# Reading an antibody interface on a STAS domain protein

The target is a STAS domain-containing protein from an unclassified Candidatus Riflebacteria bacterium. The site is largely helical and draws on two stretches of its chain, with a few loop residues alongside. The binder is an antibody Fv, numbered sequentially along each chain rather than by an antibody scheme.

Target sequence: MSGNINYKFTDKVFIAEIAGYAELTLMEGLVEKFFEKLDEDFTDFVFNFARMTLINSSALGKLLEIISEGMGRDGVKILFCSIPATSKLGMASLGILDYVEEFASVEEALLRLKSA

Starting design: VH: QVQLLESGGKLVKPGGSLRLSCAASGFTINDYIMIWIRQAPGKGLEWISYILKNSNSAIYADSLMGRFTISRDNAKNSLYLQMNSLRTEDTAVYYCARPSPRELRDGIKYNVIDHWGQGTLVTVSS VL: DIVMTQSPLSLPVTPGEPASISCRSSQSLRFYEGLSVLEWYLQKPGQSPQLLIYLNSNRFSGVPDRFSGSGSGTDFTLKISRVEAEDAGVYYCMQSLFAPVTFGGGTKVEIK

Predicted starting complex, target first:
């Protein structure tokens, strides 16, 4: 099964919905888009995993790359939504969850951004 | 110094229940992922569950979900494993464990399981 | 589930000789810049497990340099360049990227 990412860039909020199989090629595209918007001074980044069915180790490494770059920029917020239980252990083991805010849904993440 | 001290292991009849405790010292238990792992006599290591830091979110081995519950009590700085509907194949030494972050690259830390308690023996037998 | 397959199951060794333990994973554990998420543990008789190697090739603090980890992706090897009596015990590989966390079946190293 292939994967895809749907992007929405509304009100200076980066929203990426990762769907299907997250593997190296797909996630390289996510990294490129993230860096592009980071250079356009976006500071609010939402990654929605609600439709992701599987993630491999290389894709987890690309998420780590995103976290590392976001930590280097003042004011950047990275929010993860709807992480599947099967993927949450790997994110926790790699320390990814220490650097993001986690939400049950994208709607909750967007509400959190508005209350800032 | 980090120390983990399991207790509560004993002989229990099949179908019974038992709660294991793990007293943590040298760190605040809520700030860390905590882990239960077991080892049947003469057998290998088997993961039971993770509980995530700053939350009650837990991940279980599939075959154990519904019978075992991991929890922590921050006031007592202790981790628990509630075991219900015990079976003879649950006979094992039960370890609690904690990862420590290790520098992977600037500001990012990998969680590696490096602290283990001494274990507590649970025997399920008629 | 990620299956971790160790060989051999039992490894009798004369002191001073090398030992080599194989671990294979059913999926790639490579994640970042050539690193693979793979740990090695030693359980000495009557003791709880102790960490030897993390991220495939990094020796944990206090682990002698006769221990080394190598391999990548799905095939990993723990080597002991010259086995000492204190190295006796059961060696386990482990992955923690994917639930459930899984261990190899263990390799019992015995000193002859």
């Amino acid at each position: 099964m292939s994967g895809n990412i749907n992007y929405k860039f509304t009100d200076k909020v980066f929203i990426a919905e990762i769907a299907g199989y997250a593997e190296l090629t797909l996630m390289e595209g996510l990294v490129e888009k993230f860096f592009e918007k980071l250079d356009e001074d976006f500071t609010d980044f939402v990654f929605n995993f609600a439709r992701m069915t599987l993630i491999n180790s290389s894709a987890l490494g690309k998420l780590l790359e995103i976290i590392s770059e976001g930590m280097g920029r003042d004011g950047v917020k990275i929010l993860f939504c709807s992480i599947p239980a099967t993927s949450k252990l790997g994110m926790a083991s790699l320390g990814i969850l220490d650097y993001v805010e986690e939400f049950a849904s994208v709607e909750e993440a967007l509400l959190r951004l508005k209350s800032a | 110094q980090v120390q983990l001290l399991e207790s509560g292991g004993k002989l229990v009849k099949p179908g019974g229940s038992l709660r294991l405790s793990c007293a943590a010292s040298g760190f605040t238990i809520n700030d860390y992922i905590m882990i239960w792992i077991r080892q049947a006599p003469g057998k290998g290591l088997e993961w039971i569950s993770y509980i995530l830091k700053n939350s009650n979110s837990a991940i279980y081995a599939d075959s154990l979900m519904g019978r075992f519950t991991i929890s922590r009590d921050n006031a007592k700085n202790s981790l628990y494993l509630q075991m219900n509907s015990l079976r003879t194949e649950d006979t094992a030494v039960y370890y609690c464990a904690r990862p420590s972050p290790r520098e992977l690259r600037d500001g990012i830390k990998y969680n590696v399981i490096d602290h283990w308690g001494q274990g507590t023996l649970v025997t399920v037998s008629s | 589930d990620i299956v971790m397959t160790q060989s051999p199951l039992s490894l009798p060794v004369t002191p001073g000789e090398p030992a080599s333990i194989s671990c294979r994973s059913s999926q790639s554990l490579r994640f970042y810049e050539g690193l693979s998420v793979l740990e090695w543990y030693l359980q000495k008789p009557g003791q709880s497990p102790q960490l030897l190697i993390y991220l495939n090739s990094n020796r944990f603090s206090g682990v002698p340099d006769r221990f080394s980890g190598s391999g990548s992706g799905t095939d990993f090897t723990l080597k002991i360049s010259r086995v000492e009596a204190e190295d006796a015990g059961v060696y386990y590989c482990m992955q923690s990227l994917f639930a459930p966390v899984t261990f190899g079946g263990g390799t019992k190293v015995e000193i002859k």

Every structure here, and every gain, loss or tie, is computed rather than measured. Each variant is built on the running best, initially the starting design, and compared with it.

## Heavy-chain K109L

Problem: Heavy-chain K109, in CDR-H3, only grazes target L94, G95 and Y99. With K109L, would the binder be expected to hold the target more firmly?

Solution: No, the prediction is less firmly, so lysine stays. Leucine grazes the same residues. Heavy-chain Y50 gains a hydrogen bond to target L89's backbone, but heavy-chain I59 and I108 lose packing against target L89 and Y99, respectively. The cost may be indirect.

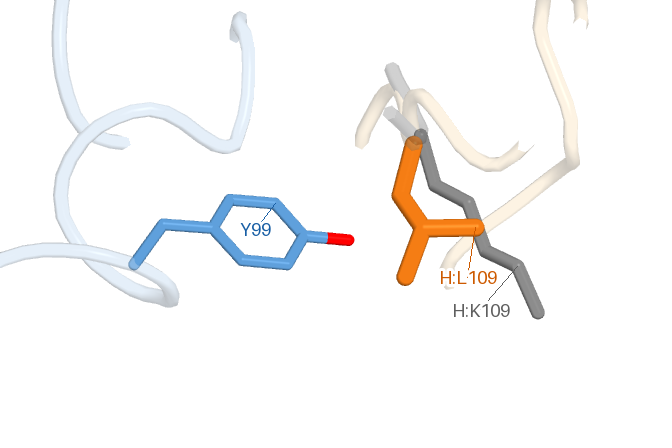
Heavy-chain K109L near target Y99, with the old side chain gray, the new one orange and target residues blue. Here and below, any dashes link polar atoms that lie close in one sampled model; the text goes by what most predictions agree on, which may be fewer bonds.

## Light-chain F31Y, Y32P and F98L

Problem: In light-chain CDR-L1, F31 packs against target S57, G61 and L94, while Y32 brushes target G61 and E65. Light-chain F98, in CDR-L3, rests on target N56 and S57. Is predicted binding tighter or looser with F31Y, Y32P and F98L?

Solution: Much looser in the model, and all are dropped. Light-chain Y31 meets target G61 and L64, P32 meets target G61 and K62, and L98 keeps only glancing contacts. Lost aromatic packing or a proline-constrained loop could be responsible, but the swaps are not separated here.

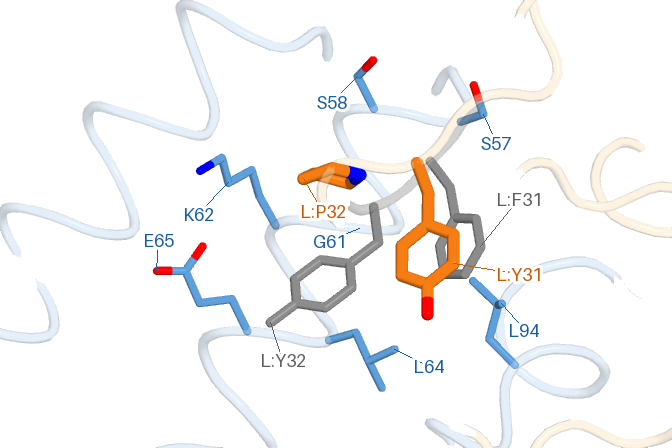
Light-chain F31Y and Y32P beside target S57, G61, K62, L64 and L94.

## Light-chain R30E

Problem: Light-chain R30, in CDR-L1, hydrogen-bonds through its backbone to target S57. Is R30E worth synthesizing for tighter predicted binding?

Solution: Yes, likely so, and it becomes the running best. The backbone bond persists, while heavy-chain W47 loses packing on target L89 and light-chain F31 on target S57. Reversing the charge may help, but the contacts do not explain the gain.

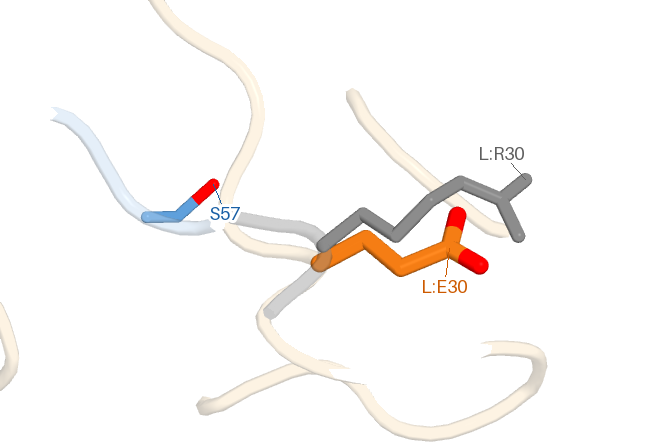
Light-chain R30E beside target S57.

## Heavy-chain K109P

Problem: Heavy-chain K109 still skims target L94, G95 and Y99. Is the K109P variant predicted to be a poorer binder than the running best?

Solution: No, an equivalent one in the model, and lysine stays. Proline packs against target Y99. The loop apparently tolerates its rigid ring, without profiting from the added contact.

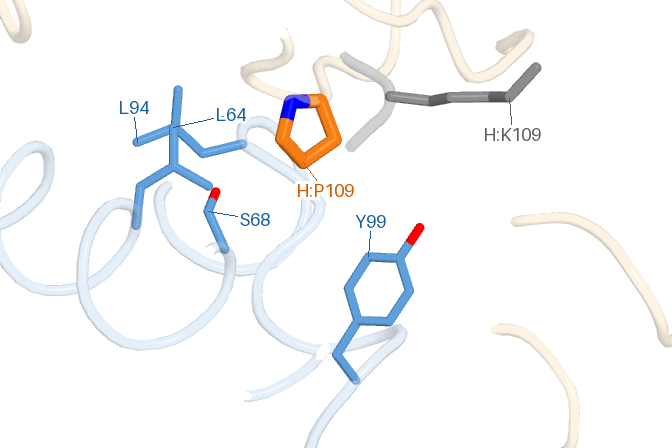
Heavy-chain K109P with target L64, S68, L94 and Y99.

## Light-chain E30F

Problem: Light-chain E30 makes a backbone hydrogen bond to target S57. Would E30F give a firmer modelled hold?

Solution: No, a weaker one is predicted, so glutamate stays. The bond survives, and light-chain F31 trades target L64 for S57. Glutamate beats both arginine and phenylalanine with the same backbone bond, suggesting that side-chain charge or loop positioning matters.

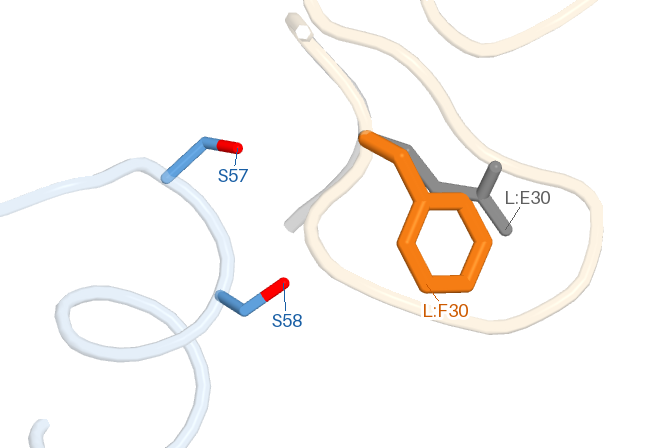
Light-chain E30F near target S57 and S58.

## Heavy-chain N111Y

Problem: Heavy-chain N111, in CDR-H3, hydrogen-bonds to target A92's backbone and pairs backbone to backbone with target S93. Does N111Y tighten or loosen predicted binding?

Solution: It tightens predicted binding and joins the running best. Tyrosine gives up the A92 bond but keeps the S93 pairing, packs against target S93, G95 and D98, and hydrogen-bonds to D98. Heavy-chain K109 also gains a backbone bond with target G95. A ring with a polar tip probably suits this spot, covering the surface while reaching the carboxylate.

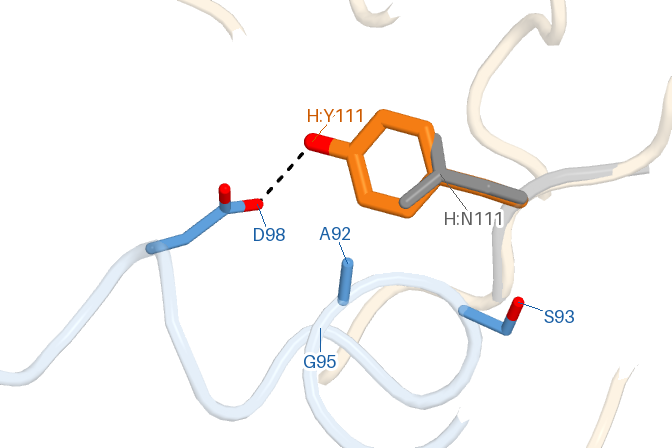
Heavy-chain N111Y among target A92, S93, G95 and D98.

## Heavy-chain Y111S with light-chain F98T and A99Q

Problem: Heavy-chain Y111 spans target S93, G95 and D98. In light-chain CDR-L3, F98 covers target N56, S57 and L60, and A99 grazes target T86 and L89. Do Y111S, F98T and A99Q merit synthesis for tighter predicted binding?

Solution: No, predicted binding is far worse, and none is kept. Heavy-chain S111 holds target S93 but loses G95 and D98. Light-chain T98 hydrogen-bonds to target S57's backbone, and light-chain Q99 packs on target L89. Heavy-chain I108 loses target S68 and M71. The new contacts may not repay the lost aromatic surface, though no single swap can be blamed.

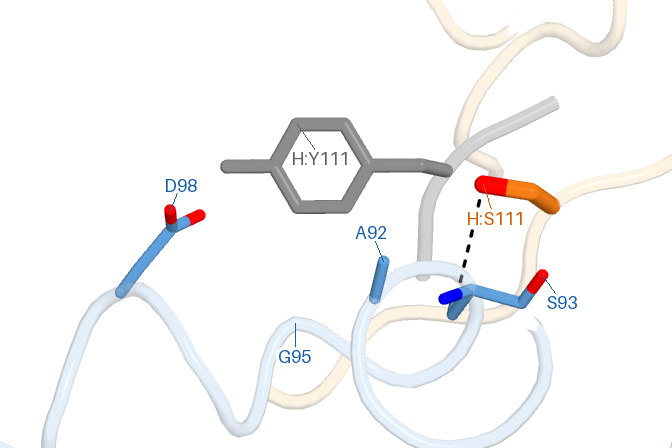
Heavy-chain Y111S with target A92, S93, G95 and D98.

## Heavy-chain I108F

Problem: Heavy-chain I108, in CDR-H3, lies against target L64, S68 and M71. Does I108F make a poorer binder in the model?

Solution: No, a comparable one is predicted, and isoleucine stays. Phenylalanine retains only the packing on target L64, hinting that this hydrophobic contact matters more than the other ones.

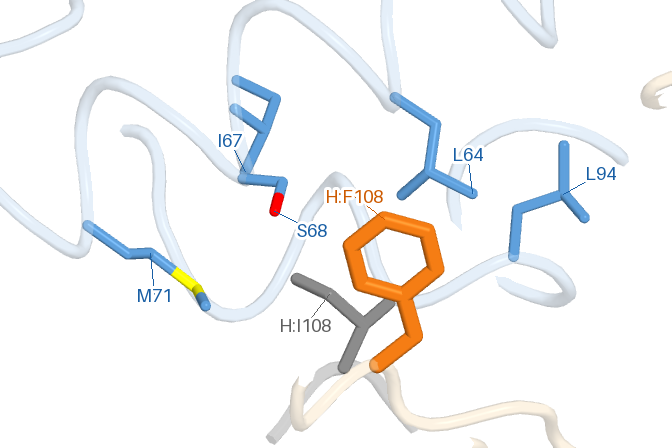
Heavy-chain I108F near target L64, I67, S68 and M71.

## Light-chain L29H

Problem: Light-chain L29, in CDR-L1, has only marginal contact with target S57. Would L29H be expected to strengthen the hold?

Solution: No, the predicted hold is about as firm as before, so leucine stays. Histidine is equally peripheral, which probably explains the tie, although light-chain F98 loses target L60.

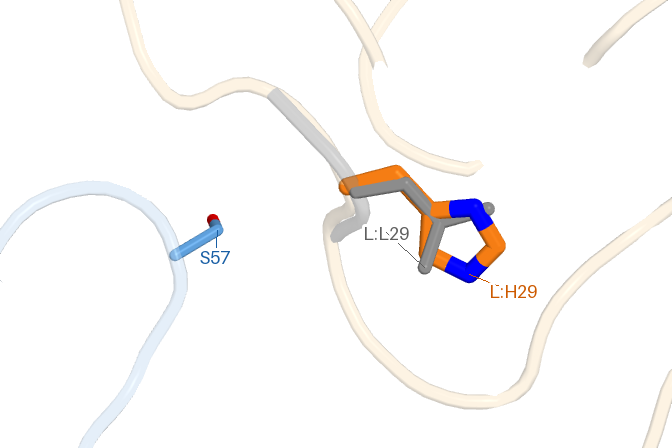
Light-chain L29H beside target S57.

## Heavy-chain Y110I with light-chain V37K and S96A

Problem: Heavy-chain Y110, in CDR-H3, packs against target S93 and L94. Light-chain V37, in CDR-L1, grazes target L94, and light-chain S96, in CDR-L3, bonds through its backbone to target S93. Is predicted binding tighter or looser with Y110I, V37K and S96A?

Solution: Tighter in the model, and all three enter the running best. Heavy-chain I110 keeps target L94, light-chain K37 reaches target S93, and light-chain A96 preserves the backbone bond, which needs no serine hydroxyl. Some contacts vanish, including heavy-chain K109's bond to target G95. The group may fit better around S93 and L94, but credit cannot be divided.

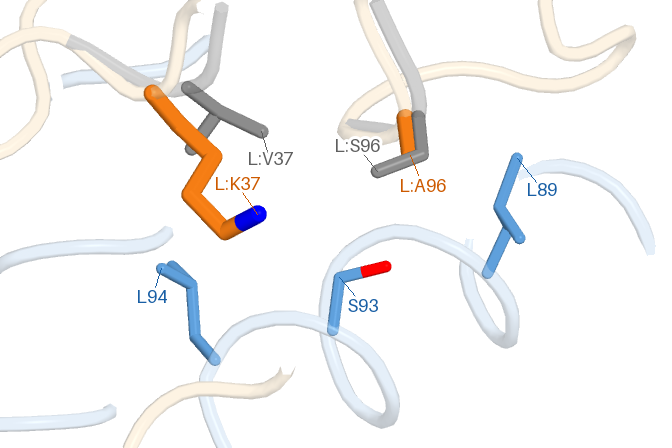
Light-chain S96A and V37K with target L89, S93 and L94.

## Light-chain V101I

Problem: Light-chain V101, in CDR-L3, rests on target L89. Is V101I worth making for tighter predicted binding?

Solution: Probably not, as modelled binding looks unchanged, and valine stays. Isoleucine meets the same leucine, so either branched hydrophobic side chain seems sufficient.

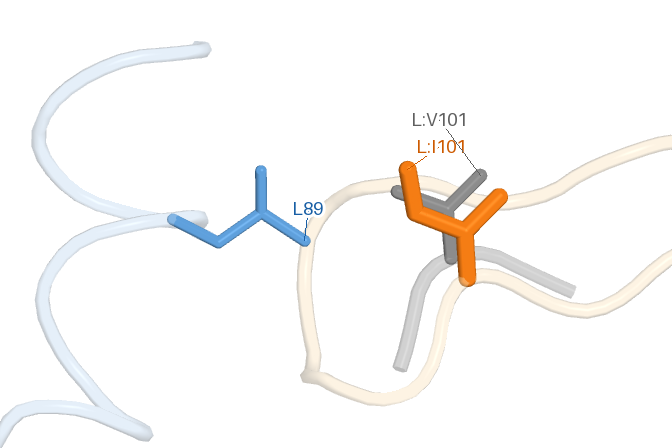
Light-chain V101I against target L89.

## Heavy-chain D106G

Problem: Heavy-chain D106, in CDR-H3, has no lasting contact with the target. Is D106G predicted to bind more poorly?

Solution: No, it is predicted to bind equally well, and aspartate stays. Glycine makes no stable contact either, and neither the lost charge nor the added flexibility appears to matter.

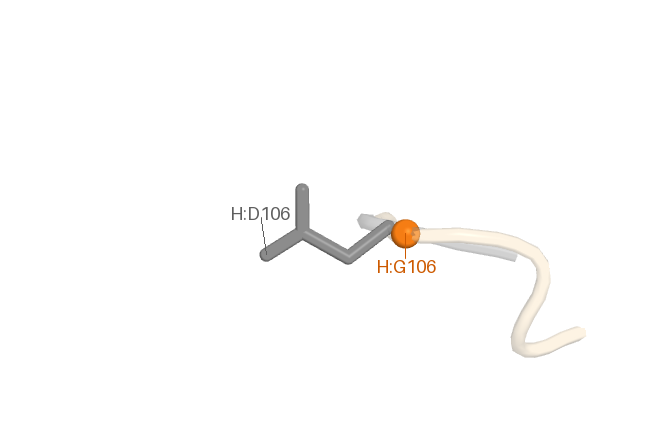
Heavy-chain D106G, with no target residue close enough to be drawn.

## Heavy-chain S57D

Problem: Heavy-chain S57, in CDR-H2, hydrogen-bonds to target K88. Would S57D give a firmer predicted grip?

Solution: No, the modelled grip is about the same, so serine stays. Aspartate forms a salt bridge with target K88. The cost of pulling water away from the charges may offset their attraction.

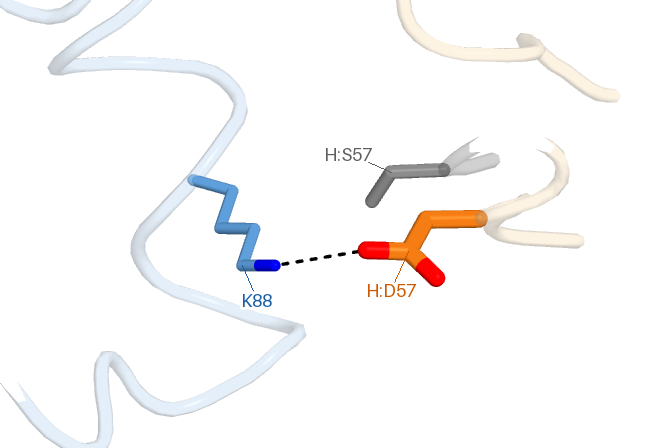
Heavy-chain S57D beside target K88.

## Light-chain F98L

Problem: Light-chain F98 packs against target N56 and S57. Does F98L alone tighten or loosen predicted binding?

Solution: Neither, in the model, and phenylalanine stays. Leucine keeps target N56 but loses S57, so the ring seems dispensable. This points to light-chain F31Y, Y32P or the combination as the source of the earlier large drop, although the background has since changed.

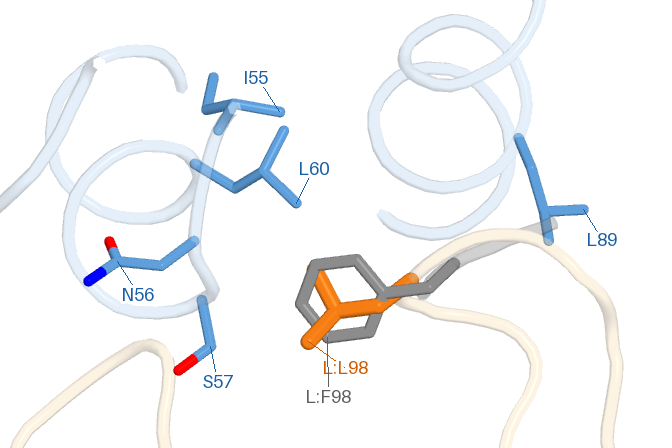
Light-chain F98L with target I55, N56, S57, L60 and L89.

## Heavy-chain K109I

Problem: Heavy-chain K109 sits at the fringe of target L94, G95 and Y99. Is K109I worth synthesizing for tighter predicted binding?

Solution: Probably not, since the prediction is a tie, and lysine stays. Isoleucine is just as marginal. With proline also neutral, leucine's earlier loss is unlikely to reflect a need for positive charge.

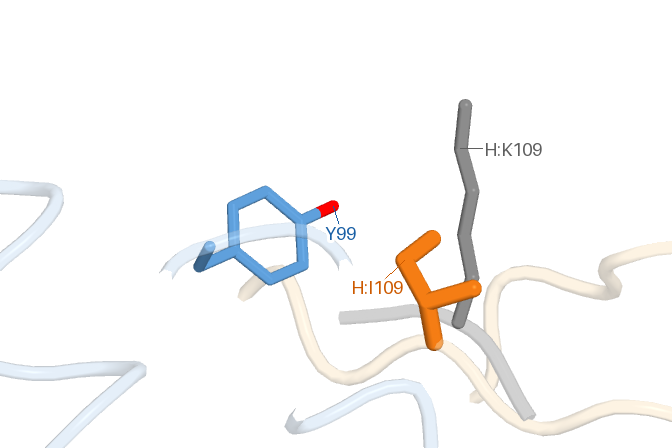
Heavy-chain K109I near target Y99.

## Heavy-chain Y111H with light-chain Y32S and V101I

Problem: Heavy-chain Y111 bonds to target S93 and D98 and covers G95. Light-chain Y32 now packs on target G61 and L64, and light-chain V101 on target L89. Do Y111H, Y32S and V101I make a poorer predicted binder?

Solution: No, an equivalent one in the model, and none is adopted. Heavy-chain H111 keeps both hydrogen bonds, light-chain I101 keeps target L89, and light-chain S32 loses touch. Heavy-chain I108 and K109 gain contacts with target Y99. Histidine may stand in for tyrosine by reaching D98, though gains and losses could be cancelling.

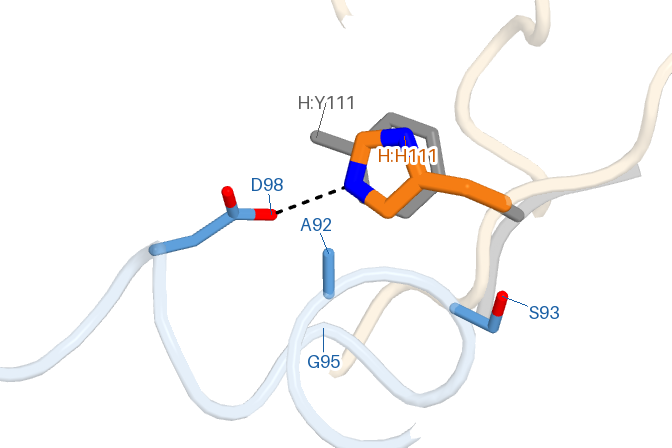
Heavy-chain Y111H among target A92, S93, G95 and D98.

## Heavy-chain I33T and Y50D with light-chain L97K

Problem: Heavy-chain I33, in CDR-H1, brushes target A92. Heavy-chain Y50, in CDR-H2, packs on target L89 and hydrogen-bonds to its backbone. Light-chain L97, in CDR-L3, pairs backbones with target G90 and packs on L94. Would I33T, Y50D and L97K be expected to hold the target more firmly?

Solution: No, the predicted hold is far weaker, and all are dropped. The model cannot place the binder reliably, so new contacts are unknown. Putting charges against target L89 and L94 is a plausible cause, but no swap is isolated.

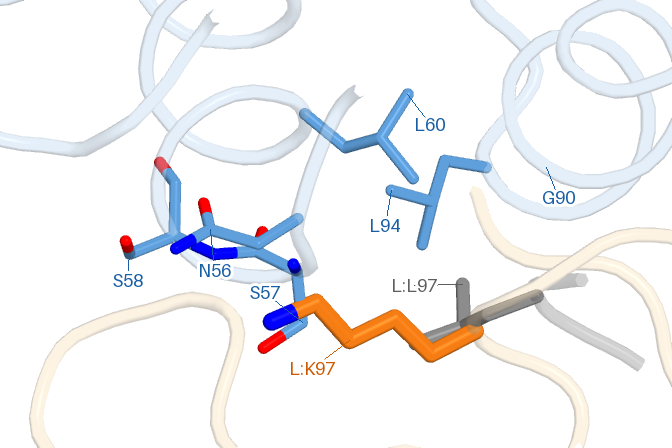
Light-chain L97K, laid onto the earlier design's pose, near target N56, S57, L60, G90 and L94.

## The overall best design

The overall best carries heavy-chain Y110I and N111Y with light-chain R30E, V37K and S96A. It is predicted to bind far better than the starting design, with a confidently modelled interface.

Its sequence: VH: QVQLLESGGKLVKPGGSLRLSCAASGFTINDYIMIWIRQAPGKGLEWISYILKNSNSAIYADSLMGRFTISRDNAKNSLYLQMNSLRTEDTAVYYCARPSPRELRDGIKIYVIDHWGQGTLVTVSS VL: DIVMTQSPLSLPVTPGEPASISCRSSQSLEFYEGLSKLEWYLQKPGQSPQLLIYLNSNRFSGVPDRFSGSGSGTDFTLKISRVEAEDAGVYYCMQALFAPVTFGGGTKVEIK

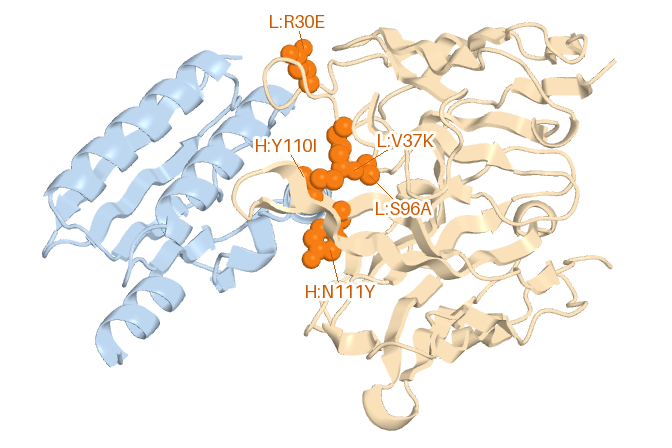
The whole final complex, with the target pale blue, the binder pale orange and side chains that differ from the start shown as orange spheres.

## What this target wants

The predictions favor hydrophobic cover for the target's leucines: heavy-chain Y50 and light-chain V101 on L89, heavy-chain I110 with light-chain F31 and L97 on L94, and heavy-chain I108 with light-chain F31 and Y32 on L64. Backbone hydrogen bonds join light-chain S28, E30, A96 and L97 and heavy-chain G107 and Y111 to target S57, G90, S93 and Y99.

They also favor a ring at heavy-chain 111 that can hydrogen-bond to target D98, which heavy-chain K53 meets in a salt bridge. Light-chain 30 does best with glutamate among the residues tried, and heavy-chain I110 with light-chain K37 and A96 helps as a set. Extra bulk at heavy-chain 108 or light-chain 101, or a salt bridge to target K88, brings no predicted gain.

The models argue against leucine at heavy-chain 109 and phenylalanine at light-chain 30. Less specifically, they warn against combined swaps that rework light-chain 31 and 32, shrink both heavy-chain 111 and light-chain 98 to small polar residues, or put charges against target L89 and L94.